Designing an antibody Fv against HPr

How can one binding surface accommodate both greasy side chains and charged ones? Hydrophobic groups gain from burial, while charges and amides need partners to replace the water they lose. This site on the phosphocarrier protein HPr presents both kinds.

Target sequence: MSTRTTTIAAASGLHARPAAMFVQAASKSGLAVTIGRPGETPVDARSILSVMGLGAKFGETVELSAEGDNADEVLDTLVANLQTDPEA

Starting design: VH: EVQLVQSGAEVKKPGSSVKVSCKASGGSLREFGISWVRQAPGQGLEWMGGIFLLFGMENYAQKFQGRVTITADESTSTAYMELSSLRSEDTAVYYCARVNLEYFIGEIDSWGQGTLVTVSS VL: NFMLTQPHSVSESPGKTVTISCTRSSGNIGRNFVYWYQQRPGSAPTTVIYRDDKRPSGVPDRFSGSIDSSSNSASLTISGLKTEDEADYYCQSYDAFELYMVFGGGTKLTVL

Here is the predicted structure of the unmutated complex.
């Protein structure tokens, strides 16, 4: 299992377009990726309803996890996604 | 299973507007998106735009920007597409399509029956 | 925006295999899912492939989809062609950031 921690760069938080882009990237990865606040039960990063329900705000810290041979590469891609404000 | 039922065929004069309705049954408009796709006689499928209430968003194909307006009424579970400044080239079958939001805007999982709009002088 | 380019028509004999290409003009085709629709005259399109390579229930396993990143294209392959496969076929993809869909121009399949 690989993990990454990052902060949400989208000014509006992880809603609407930022959430949709993140979920799309997680879905295309082919891996079961999870996202959550550190120390809390994570949610499925491939579910738009779960990710929006997380309610992660601008500047908030989140933790990503995945398993698989290419998990580190997938997580690095998703971290880069979260570190970019697609609405800026 | 969600079913999409569209308003009936229309005949319009050049320069006028048309508004086609698409009523969704079996689900909330917040659970999915609605896209509009048209097909002129003997031609291919052409995406016009879509509305995604969960995200508070709508978007339009560049070709139709300024002429098309897509709206929704959640209380009646009905989406609308209005096309203005009609020309004969706008003669087509207009489809609404349900978009599965789990895989964001790309997955059409149901089509309306189509609405023929004929533009003739 | 990007375009999806398909051949205008393809033909092949019953029992043979045909491949219909769908080339994306810009951006990496592998970043978004590709869908394939079959349409017969007078009917709305129906999905034959979703999410690159998956078949809906009821679609025969002789329909398959694939992605080729090196040519930036998707393909629909129909093996064991039957006369009932004669139809128009469209590929479709999207841009998740700008929130738009794109259909290919369509391919008329004739089974001779």
């Amino acid at each position: 299992m690989s993990t990454r921690t990052t902060t949400i760069a989208a000014a509006s938080g992880l809603h609407a377009r930022p959430a949709a882009m993140f979920v799309q990237a997680a879905s295309k990865s082919g891996l079961a990726v999870t996202i959550g606040r550190p120390g809390e039960t994570p949610v499925d990063a491939r579910s738009i309803l779960s990710v929006m329900g997380l309610g992660a705000k601008f500047g908030e810290t989140v933790e990503l996890s995945a398993e698989g041979d290419n998990a580190d590469e997938v997580l690095d891609t998703l971290v880069a996604n979260l570190q970019t404000d697609p609405e800026a | 299973e969600v079913q999409l039922v569209q308003s009936g065929a229309e005949v319009k004069k050049p320069g006028s507007s048309v508004k086609v309705s698409c009523k969704a049954s079996g689900g909330s408009l917040r659970e999915f998106g609605i896209s509009w796709v048209r097909q002129a006689p003997g031609q291919g499928l052409e995406w016009m735009g879509g509305i995604f209430l969960l995200f508070g968003m709508e978007n339009y194909a560049q070709k139709f920007q300024g002429r098309v307006t897509i709206t929704a009424d959640e209380s009646t579970s009905t989406a609308y597409m209005e096309l203005s400044s009609l020309r004969s080239e706008d003669t087509a079958v207009y489809y609404c399509a349900r978009v599965n939001l789990e895989y964001f805007i790309g997955e059409i999982d149901s089509w309306g029956q189509g609405t023929l709009v004929t533009v003739s002088s | 925006n990007f375009m999806l380019t398909q051949p205008h028509s393809v033909s092949e004999s019953p029992g043979k295999t045909v491949t219909i290409s769908c080339t994306r003009s810009s951006g990496n085709i592998g970043r978004n899912f590709v869908y394939w629709y079959q349409q017969r005259p007078g009917s709305a399109p129906t999905t034959v492939i979703y999410r690159d390579d998956k078949r809906p229930s009821g679609v025969p396993d002789r329909f398959s989809g694939s992605i080729d990143s090196s040519s930036n294209s998707a393909s629909l392959t129909i093996s064991g062609l039957k006369t009932e496969d004669e139809a128009d076929y469209y590929c479709q993809s999207y841009d998740a950031f700008e929130l738009y869909m794109v259909f290919g121009g369509g391919t008329k399949l004739t089974v001779l």

Every structure and outcome here is a computational prediction, and none has been measured at the bench. Numbering runs sequentially along each chain. Binder residues carry VH or VL, and all others belong to HPr. Each candidate is made from, and compared with, the best design so far, and its substitutions carry forward only if it ranks higher.

1. What happens with VL F33Q and L99D? VL Phe33 rests against HPr Lys28, while VL Leu99 has no steady contact. Result: The candidate ranks lower, with no reliable placement on HPr. Losing the ring beside the lysine or adding a charge could be responsible.

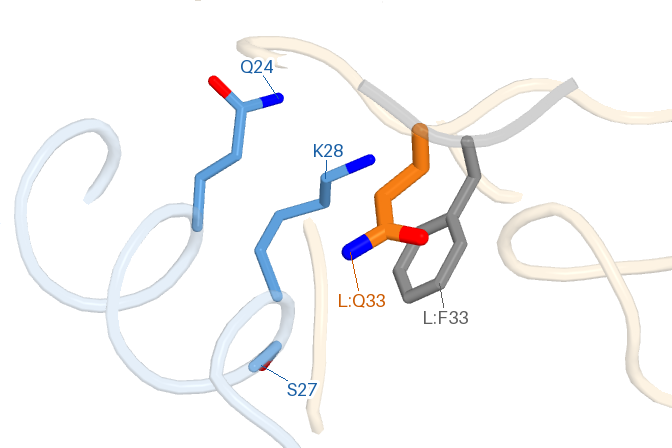
VL F33Q near HPr Gln24, Ser27 and Lys28, with the old side chain gray, the new one orange and target residues blue. These views use one predicted model apiece and draw its polar contacts as dashes; the text counts only contacts that most of the models share.

2. What does VL N32H do, where the asparagine only grazes Gln24 and Lys28? Result: It is predicted to be neutral. The histidine settles against Gln24, but VH Met57 loses contact with Arg17, perhaps offsetting the gain.

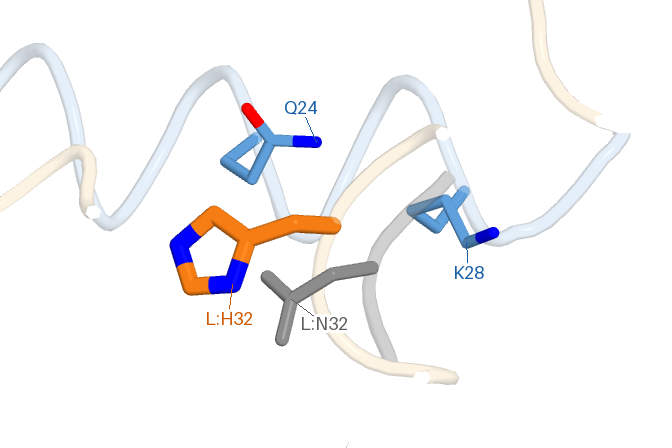
VL N32H beside HPr Gln24 and Lys28.

3. VL Tyr94 and VL Ala96 both touch Gln24, the tyrosine also through a hydrogen bond. How do VL Y94N and A96S fare? Result: The calculation disfavors them and finds no dependable pose. Asparagine may be too short to stand in for tyrosine, though serine could contribute.

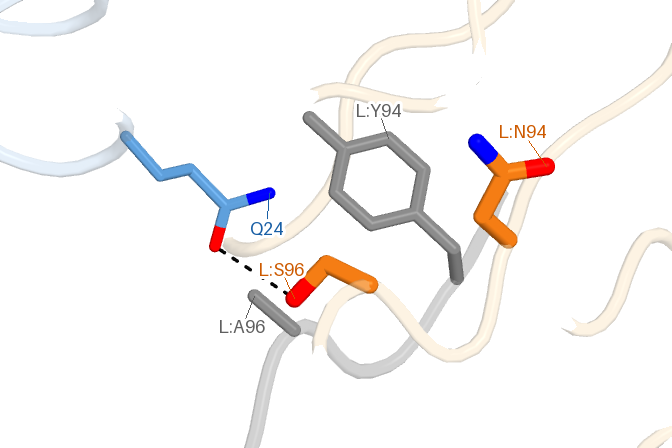
VL Y94N and A96S around HPr Gln24.

4. VL Asp52 forms a salt bridge with Lys28, and VL Phe97 lies against Arg17, Met21 and Pro86. What follows from VL D52K and F97R? Result: They are predicted to impair binding severely, and the pose becomes uncertain. Each puts a positive charge near another, so repulsion is plausible.

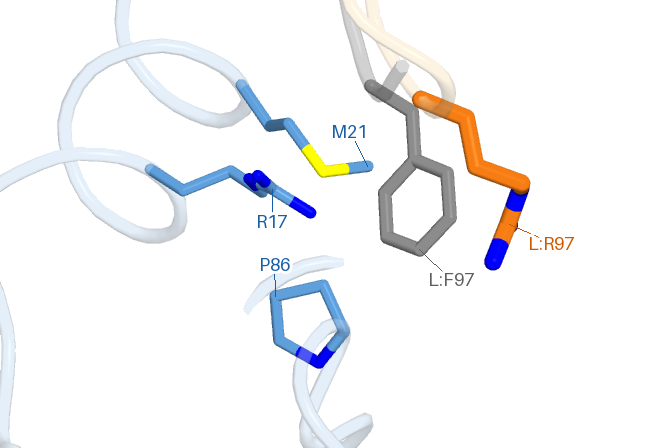
VL F97R overlaid on the earlier pose, with HPr Arg17, Met21 and Pro86.

5. What about VL F33L and A96G, where the original residues contact Lys28 and Gln24, respectively? Result: The pair is predicted to be deleterious, leaving no well-defined complex. Both remove packing surface, and glycine may also loosen its loop.

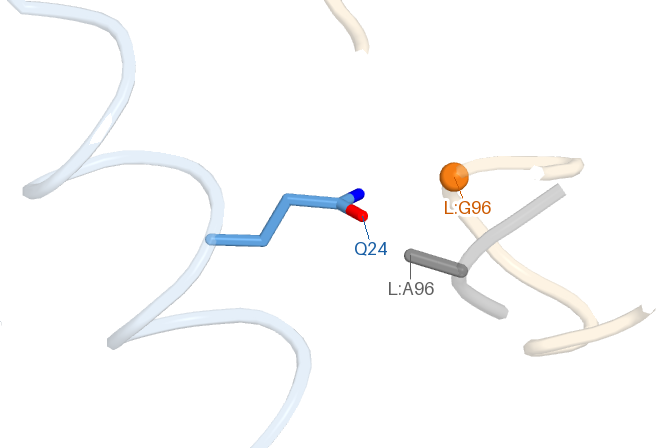
VL A96G next to HPr Gln24.

6. VH Glu102 brushes Arg46, Ser47 and Ile48, while VL Tyr94 hydrogen-bonds to Gln24. What comes of VH E102G with VL Y94N? Result: This candidate ranks lower and lacks a trustworthy pose. Both candidates containing VL Y94N suffer, which casts suspicion on it without isolating it.

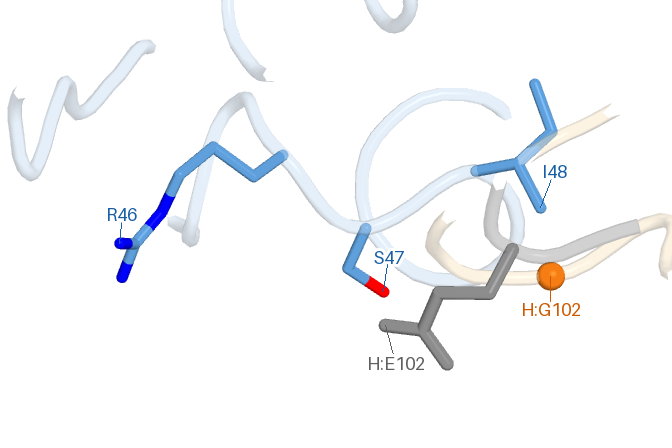
VH E102G overlaid on the earlier pose, with HPr Arg46, Ser47 and Ile48.

7. What if VL R31D accompanies VL N32H? Both original residues only skim Gln24 and Lys28. Result: The calculation favors the pair, and both carry forward. Hydrogen bonds involving backbone now link VL Asp31 to Gln24, VL His32 to Lys28 and VH Glu102 to Ser47, although VH Met57 and VH Phe104 lose packing contacts. Since the histidine alone is neutral, the charge reversal near Lys28 probably helps, by itself or together with it.

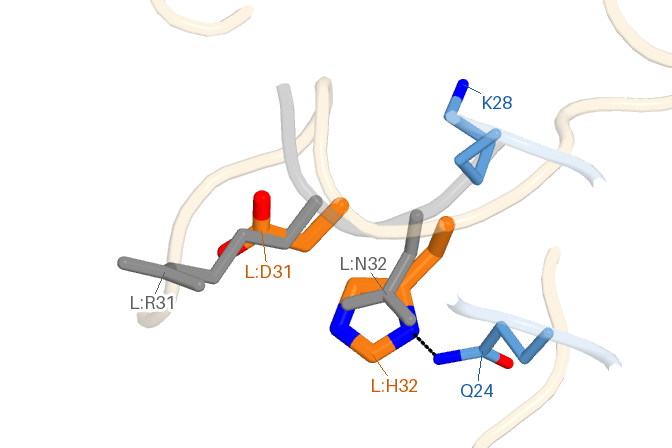
VL R31D and N32H with HPr Gln24 and Lys28.

8. How does VL D52W fare, exchanging the salt bridge partner of Lys28 for a large ring? Result: It is predicted to impair binding, and no convincing pose emerges. This single substitution suggests that the charge pairing matters, though tryptophan may also be too bulky.

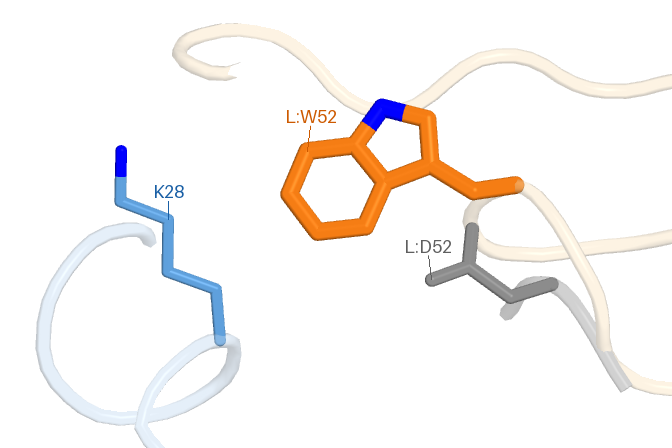
VL D52W beside HPr Lys28.

9. VH Phe55 contacts Ala16, Ile48 and Met52, and VL Phe33 contacts Ser27 and Lys28. What does adding a hydroxyl to each, through VH F55Y and VL F33Y, do? Result: The candidate ranks far lower, its placement unresolved. Burying a hydroxyl in the hydrophobic patch may be costly, but either tyrosine could be responsible.

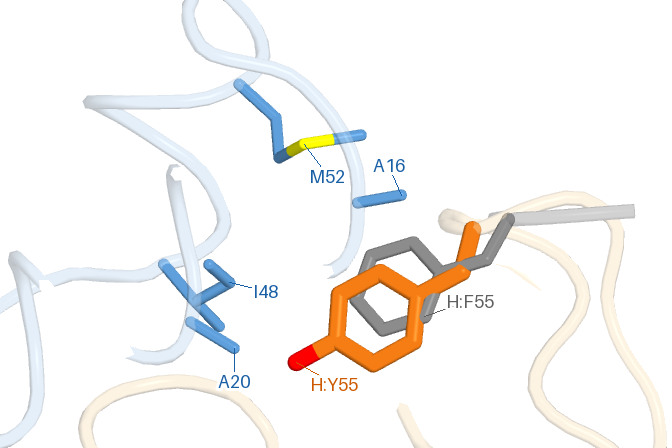
VH F55Y among HPr Ala16, Ala20, Ile48 and Met52.

10. VL His32 has a backbone hydrogen bond with Lys28. What does VL H32E change? Result: The ranking stays about level, so histidine remains. Glutamate makes only glancing contact, while VL Tyr94 regains its packing and hydrogen bond with Gln24, possibly compensating.

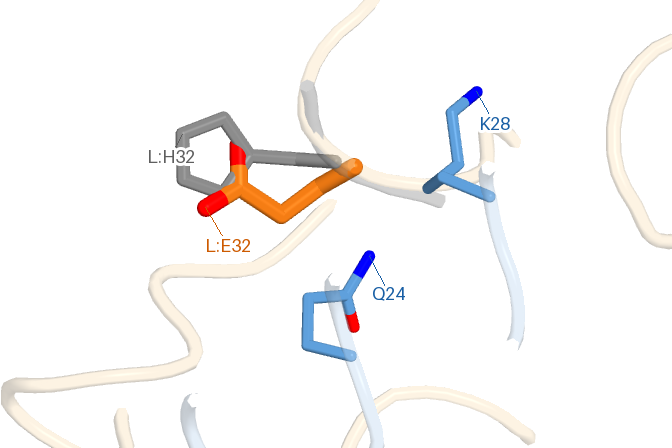
VL H32E near HPr Gln24 and Lys28.

11. VH Ile105 sits against Ala20 and Ile48, and VL Ala96 against Gln24. What is the effect of VH I105M with VL A96T? Result: The pair is predicted to be neutral. Methionine keeps only Ile48, threonine touches Ala20, Met21 and Gln24 and hydrogen-bonds to the last, and VH Leu101 gains a backbone bond with Leu49. Extra contacts need not raise the ranking.

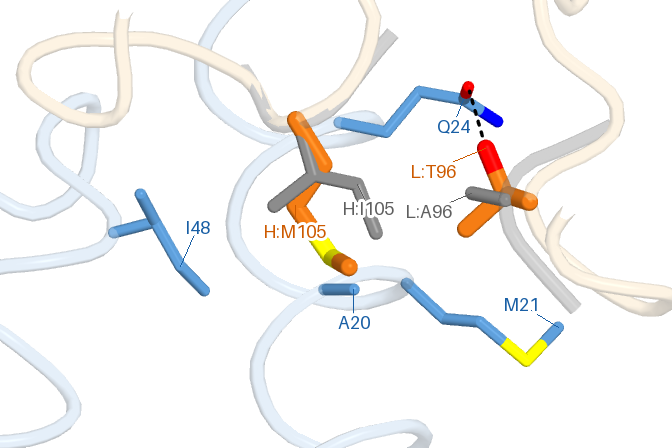
VH I105M and VL A96T with HPr Ala20, Met21, Gln24 and Ile48.

12. VL Phe97 meets Met21 and Pro86 and has a backbone hydrogen bond with Arg17. What does VL F97W bring? Result: It ranks about the same. Tryptophan preserves those contacts and adds packing with Arg17 and Glu87, while VL Tyr94 re-engages Gln24. There seems to be room for a larger ring, but little reward.

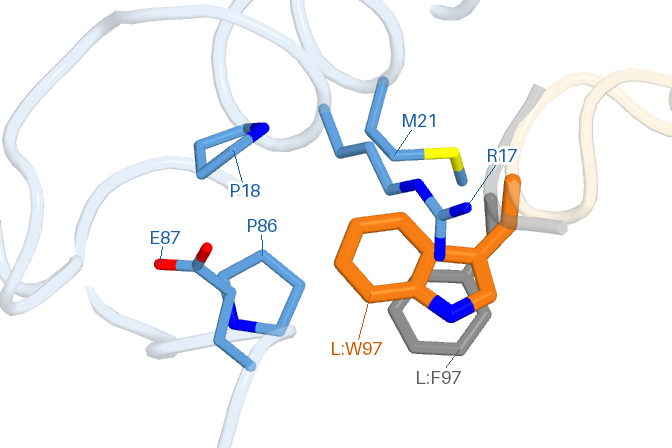
VL F97W with HPr Arg17, Met21, Pro86 and Glu87.

13. VH Glu102 has a backbone hydrogen bond with Ser47, and VH Tyr103 lightly touches Val23, Ser27, Arg46 and Ser47. How do VH E102P and Y103F fare? Result: The calculation strongly disfavors them and settles on no reliable pose. Proline restricts the backbone and lacks an amide hydrogen, which may disrupt this loop, although the missing hydroxyl could also matter.

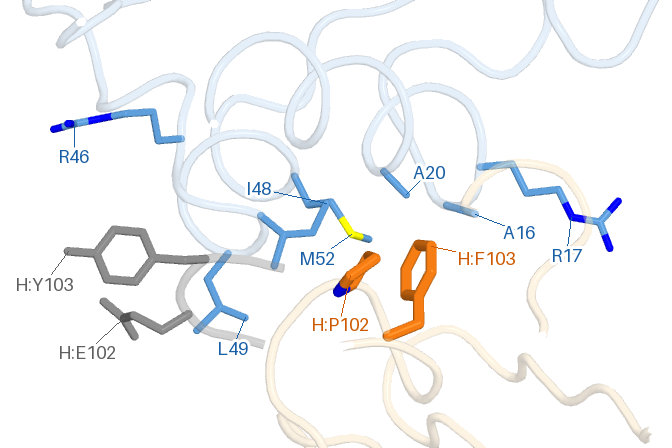
VH E102P and Y103F overlaid on the earlier pose, with HPr residues including Arg46, Ile48 and Leu49.

14. What happens with VH G56D and L101G? The glycine has no lasting contact, while the leucine leans on Ile48 and Leu49. Result: They are predicted to be highly deleterious, and the complex is poorly defined. Uncovering the hydrophobic patch is one likely cause, and the aspartate may also strain its loop.

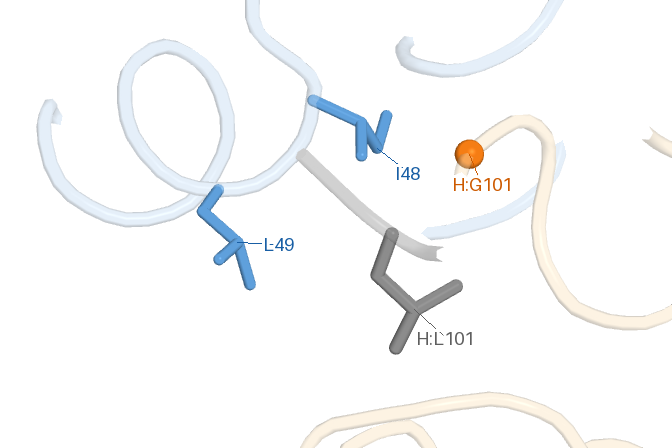
VH L101G overlaid on the earlier pose, with HPr Ile48 and Leu49.

15. What about VH Y103W with VL D52G? The tyrosine grazes Val23, Ser27, Arg46 and Ser47, and the aspartate pairs with Lys28. Result: The candidate ranks lower. Tryptophan rests on Arg46, but Lys28 loses both its salt bridge and its hydrogen bond with VL His32, which probably outweighs the new packing.

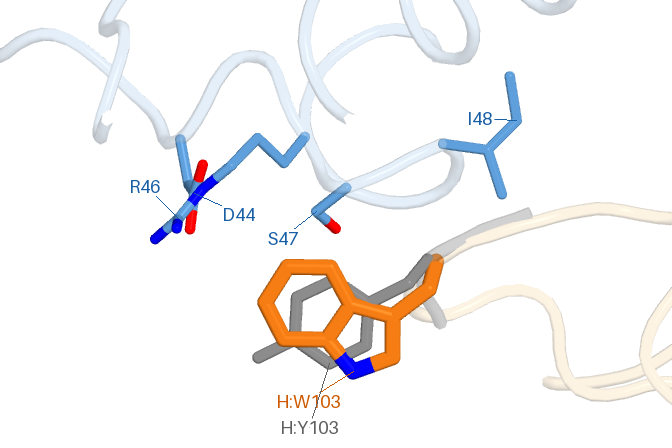
VH Y103W near HPr Asp44, Arg46, Ser47 and Ile48.

16. VH Ser28 makes no steady contact, while VH Leu54 touches Leu49 and Met52. What do VH S28T and L54I do? Result: They are predicted to improve binding greatly, and both carry forward. Threonine still has no steady contact, and isoleucine keeps only Leu49. Elsewhere, backbone-to-backbone hydrogen bonds join VH Leu101 to Leu49 and VH Tyr103 to Ile48, and VL Ala96 reaches Met21. Isoleucine's branching may let the neighboring loop seat better, but neither substitution is tested alone.

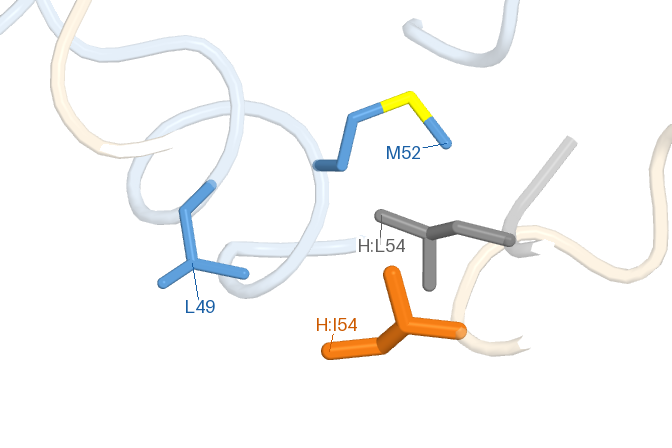
VH L54I beside HPr Leu49 and Met52.

17. VH Leu101 contacts Ile48 and bonds to the Leu49 backbone, while VH Glu102 bonds to Ser47. What follows from VH L101Y and E102K? Result: The pair ranks far lower. Tyrosine still touches Ile48, but both hydrogen bonds disappear, along with that of VH Tyr103 and the VL Ala96 contacts with Ala20 and Met21. Added bulk, or a positive charge near Arg46, may displace the loop.

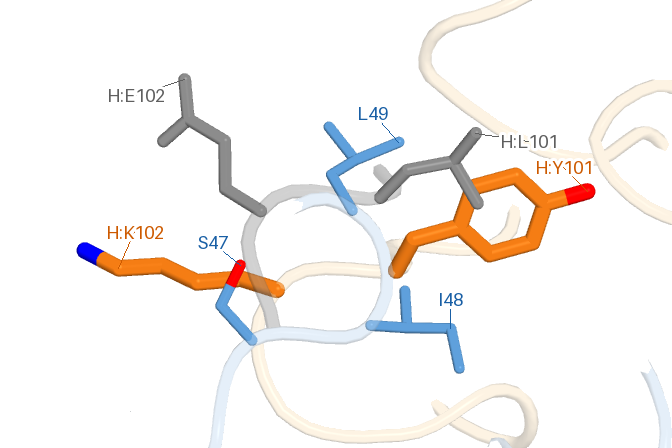
VH L101Y and E102K with HPr Ser47, Ile48 and Leu49.

18. What does VL Y100T do at a position with no steady target contact? Result: It is predicted to be beneficial and is kept. Threonine also stays off the target, yet new packing joins VH Ile105 to Ile48, VL His32 to Gln24 and VL Leu99 to Ala16, while VL Asp31 loses its bond to Gln24. The effect appears indirect, perhaps because a smaller residue lets nearby loops settle.

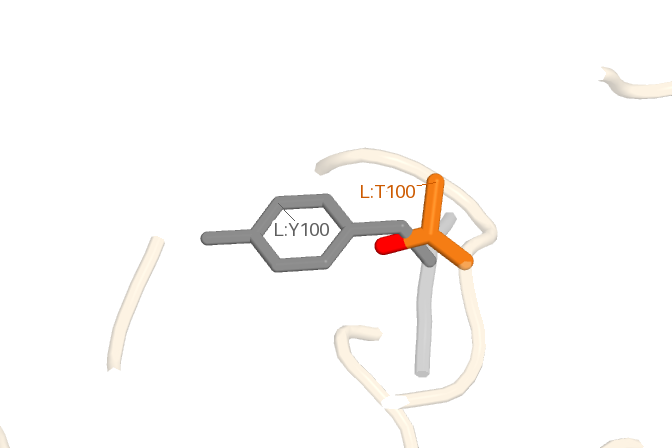
VL Y100T, with no HPr residue close enough to be drawn.

The best design overall is candidate 18, which carries VH S28T and L54I with VL R31D, N32H and Y100T. It ranks far higher than the start, and its interface is predicted with confidence.

Final design: VH: EVQLVQSGAEVKKPGSSVKVSCKASGGTLREFGISWVRQAPGQGLEWMGGIFLIFGMENYAQKFQGRVTITADESTSTAYMELSSLRSEDTAVYYCARVNLEYFIGEIDSWGQGTLVTVSS VL: NFMLTQPHSVSESPGKTVTISCTRSSGNIGDHFVYWYQQRPGSAPTTVIYRDDKRPSGVPDRFSGSIDSSSNSASLTISGLKTEDEADYYCQSYDAFELTMVFGGGTKLTVL

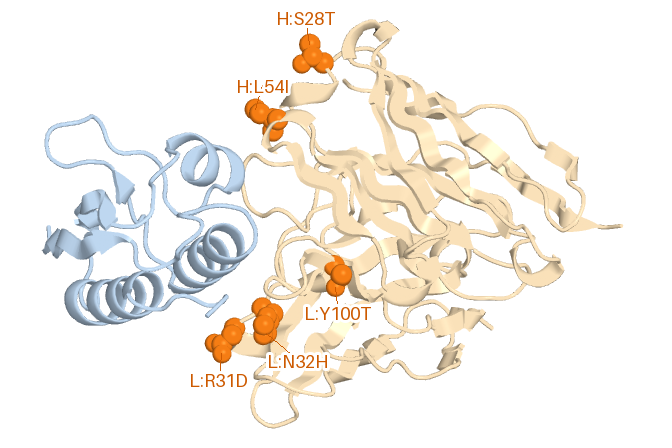
The final complex, with HPr pale blue, the binder pale orange and side chains that differ from the start as orange spheres.

What, then, does HPr want from a binder? The predictions favor hydrophobic cover for Ile48, Leu49 and Met52, supplied by VH Ile54, VH Phe55, VH Leu101 and VH Ile105. They also favor a loop shape that lets VH residues 101 to 103 form backbone hydrogen bonds with Ser47 through Leu49.

Around Lys28, the preferred arrangement has a carboxylate at VL 52, a phenyl ring at VL 33 and aspartate rather than arginine at VL 31, with histidine or glutamate at VL 32. An aromatic residue at VL 97 covers Arg17, Met21 and Pro86, VL Ala96 fits against Ala20 and Met21, and threonine outranks tyrosine at VL 100.

The predictions argue against giving up the VL Asp52 salt bridge. With less certainty, because these substitutions come in pairs, they also discourage positive charges facing HPr's lysine and arginines, hydroxyls on the contacting phenylalanines, asparagine at VL 94, and glycine or proline in the hydrogen-bonded VH loop.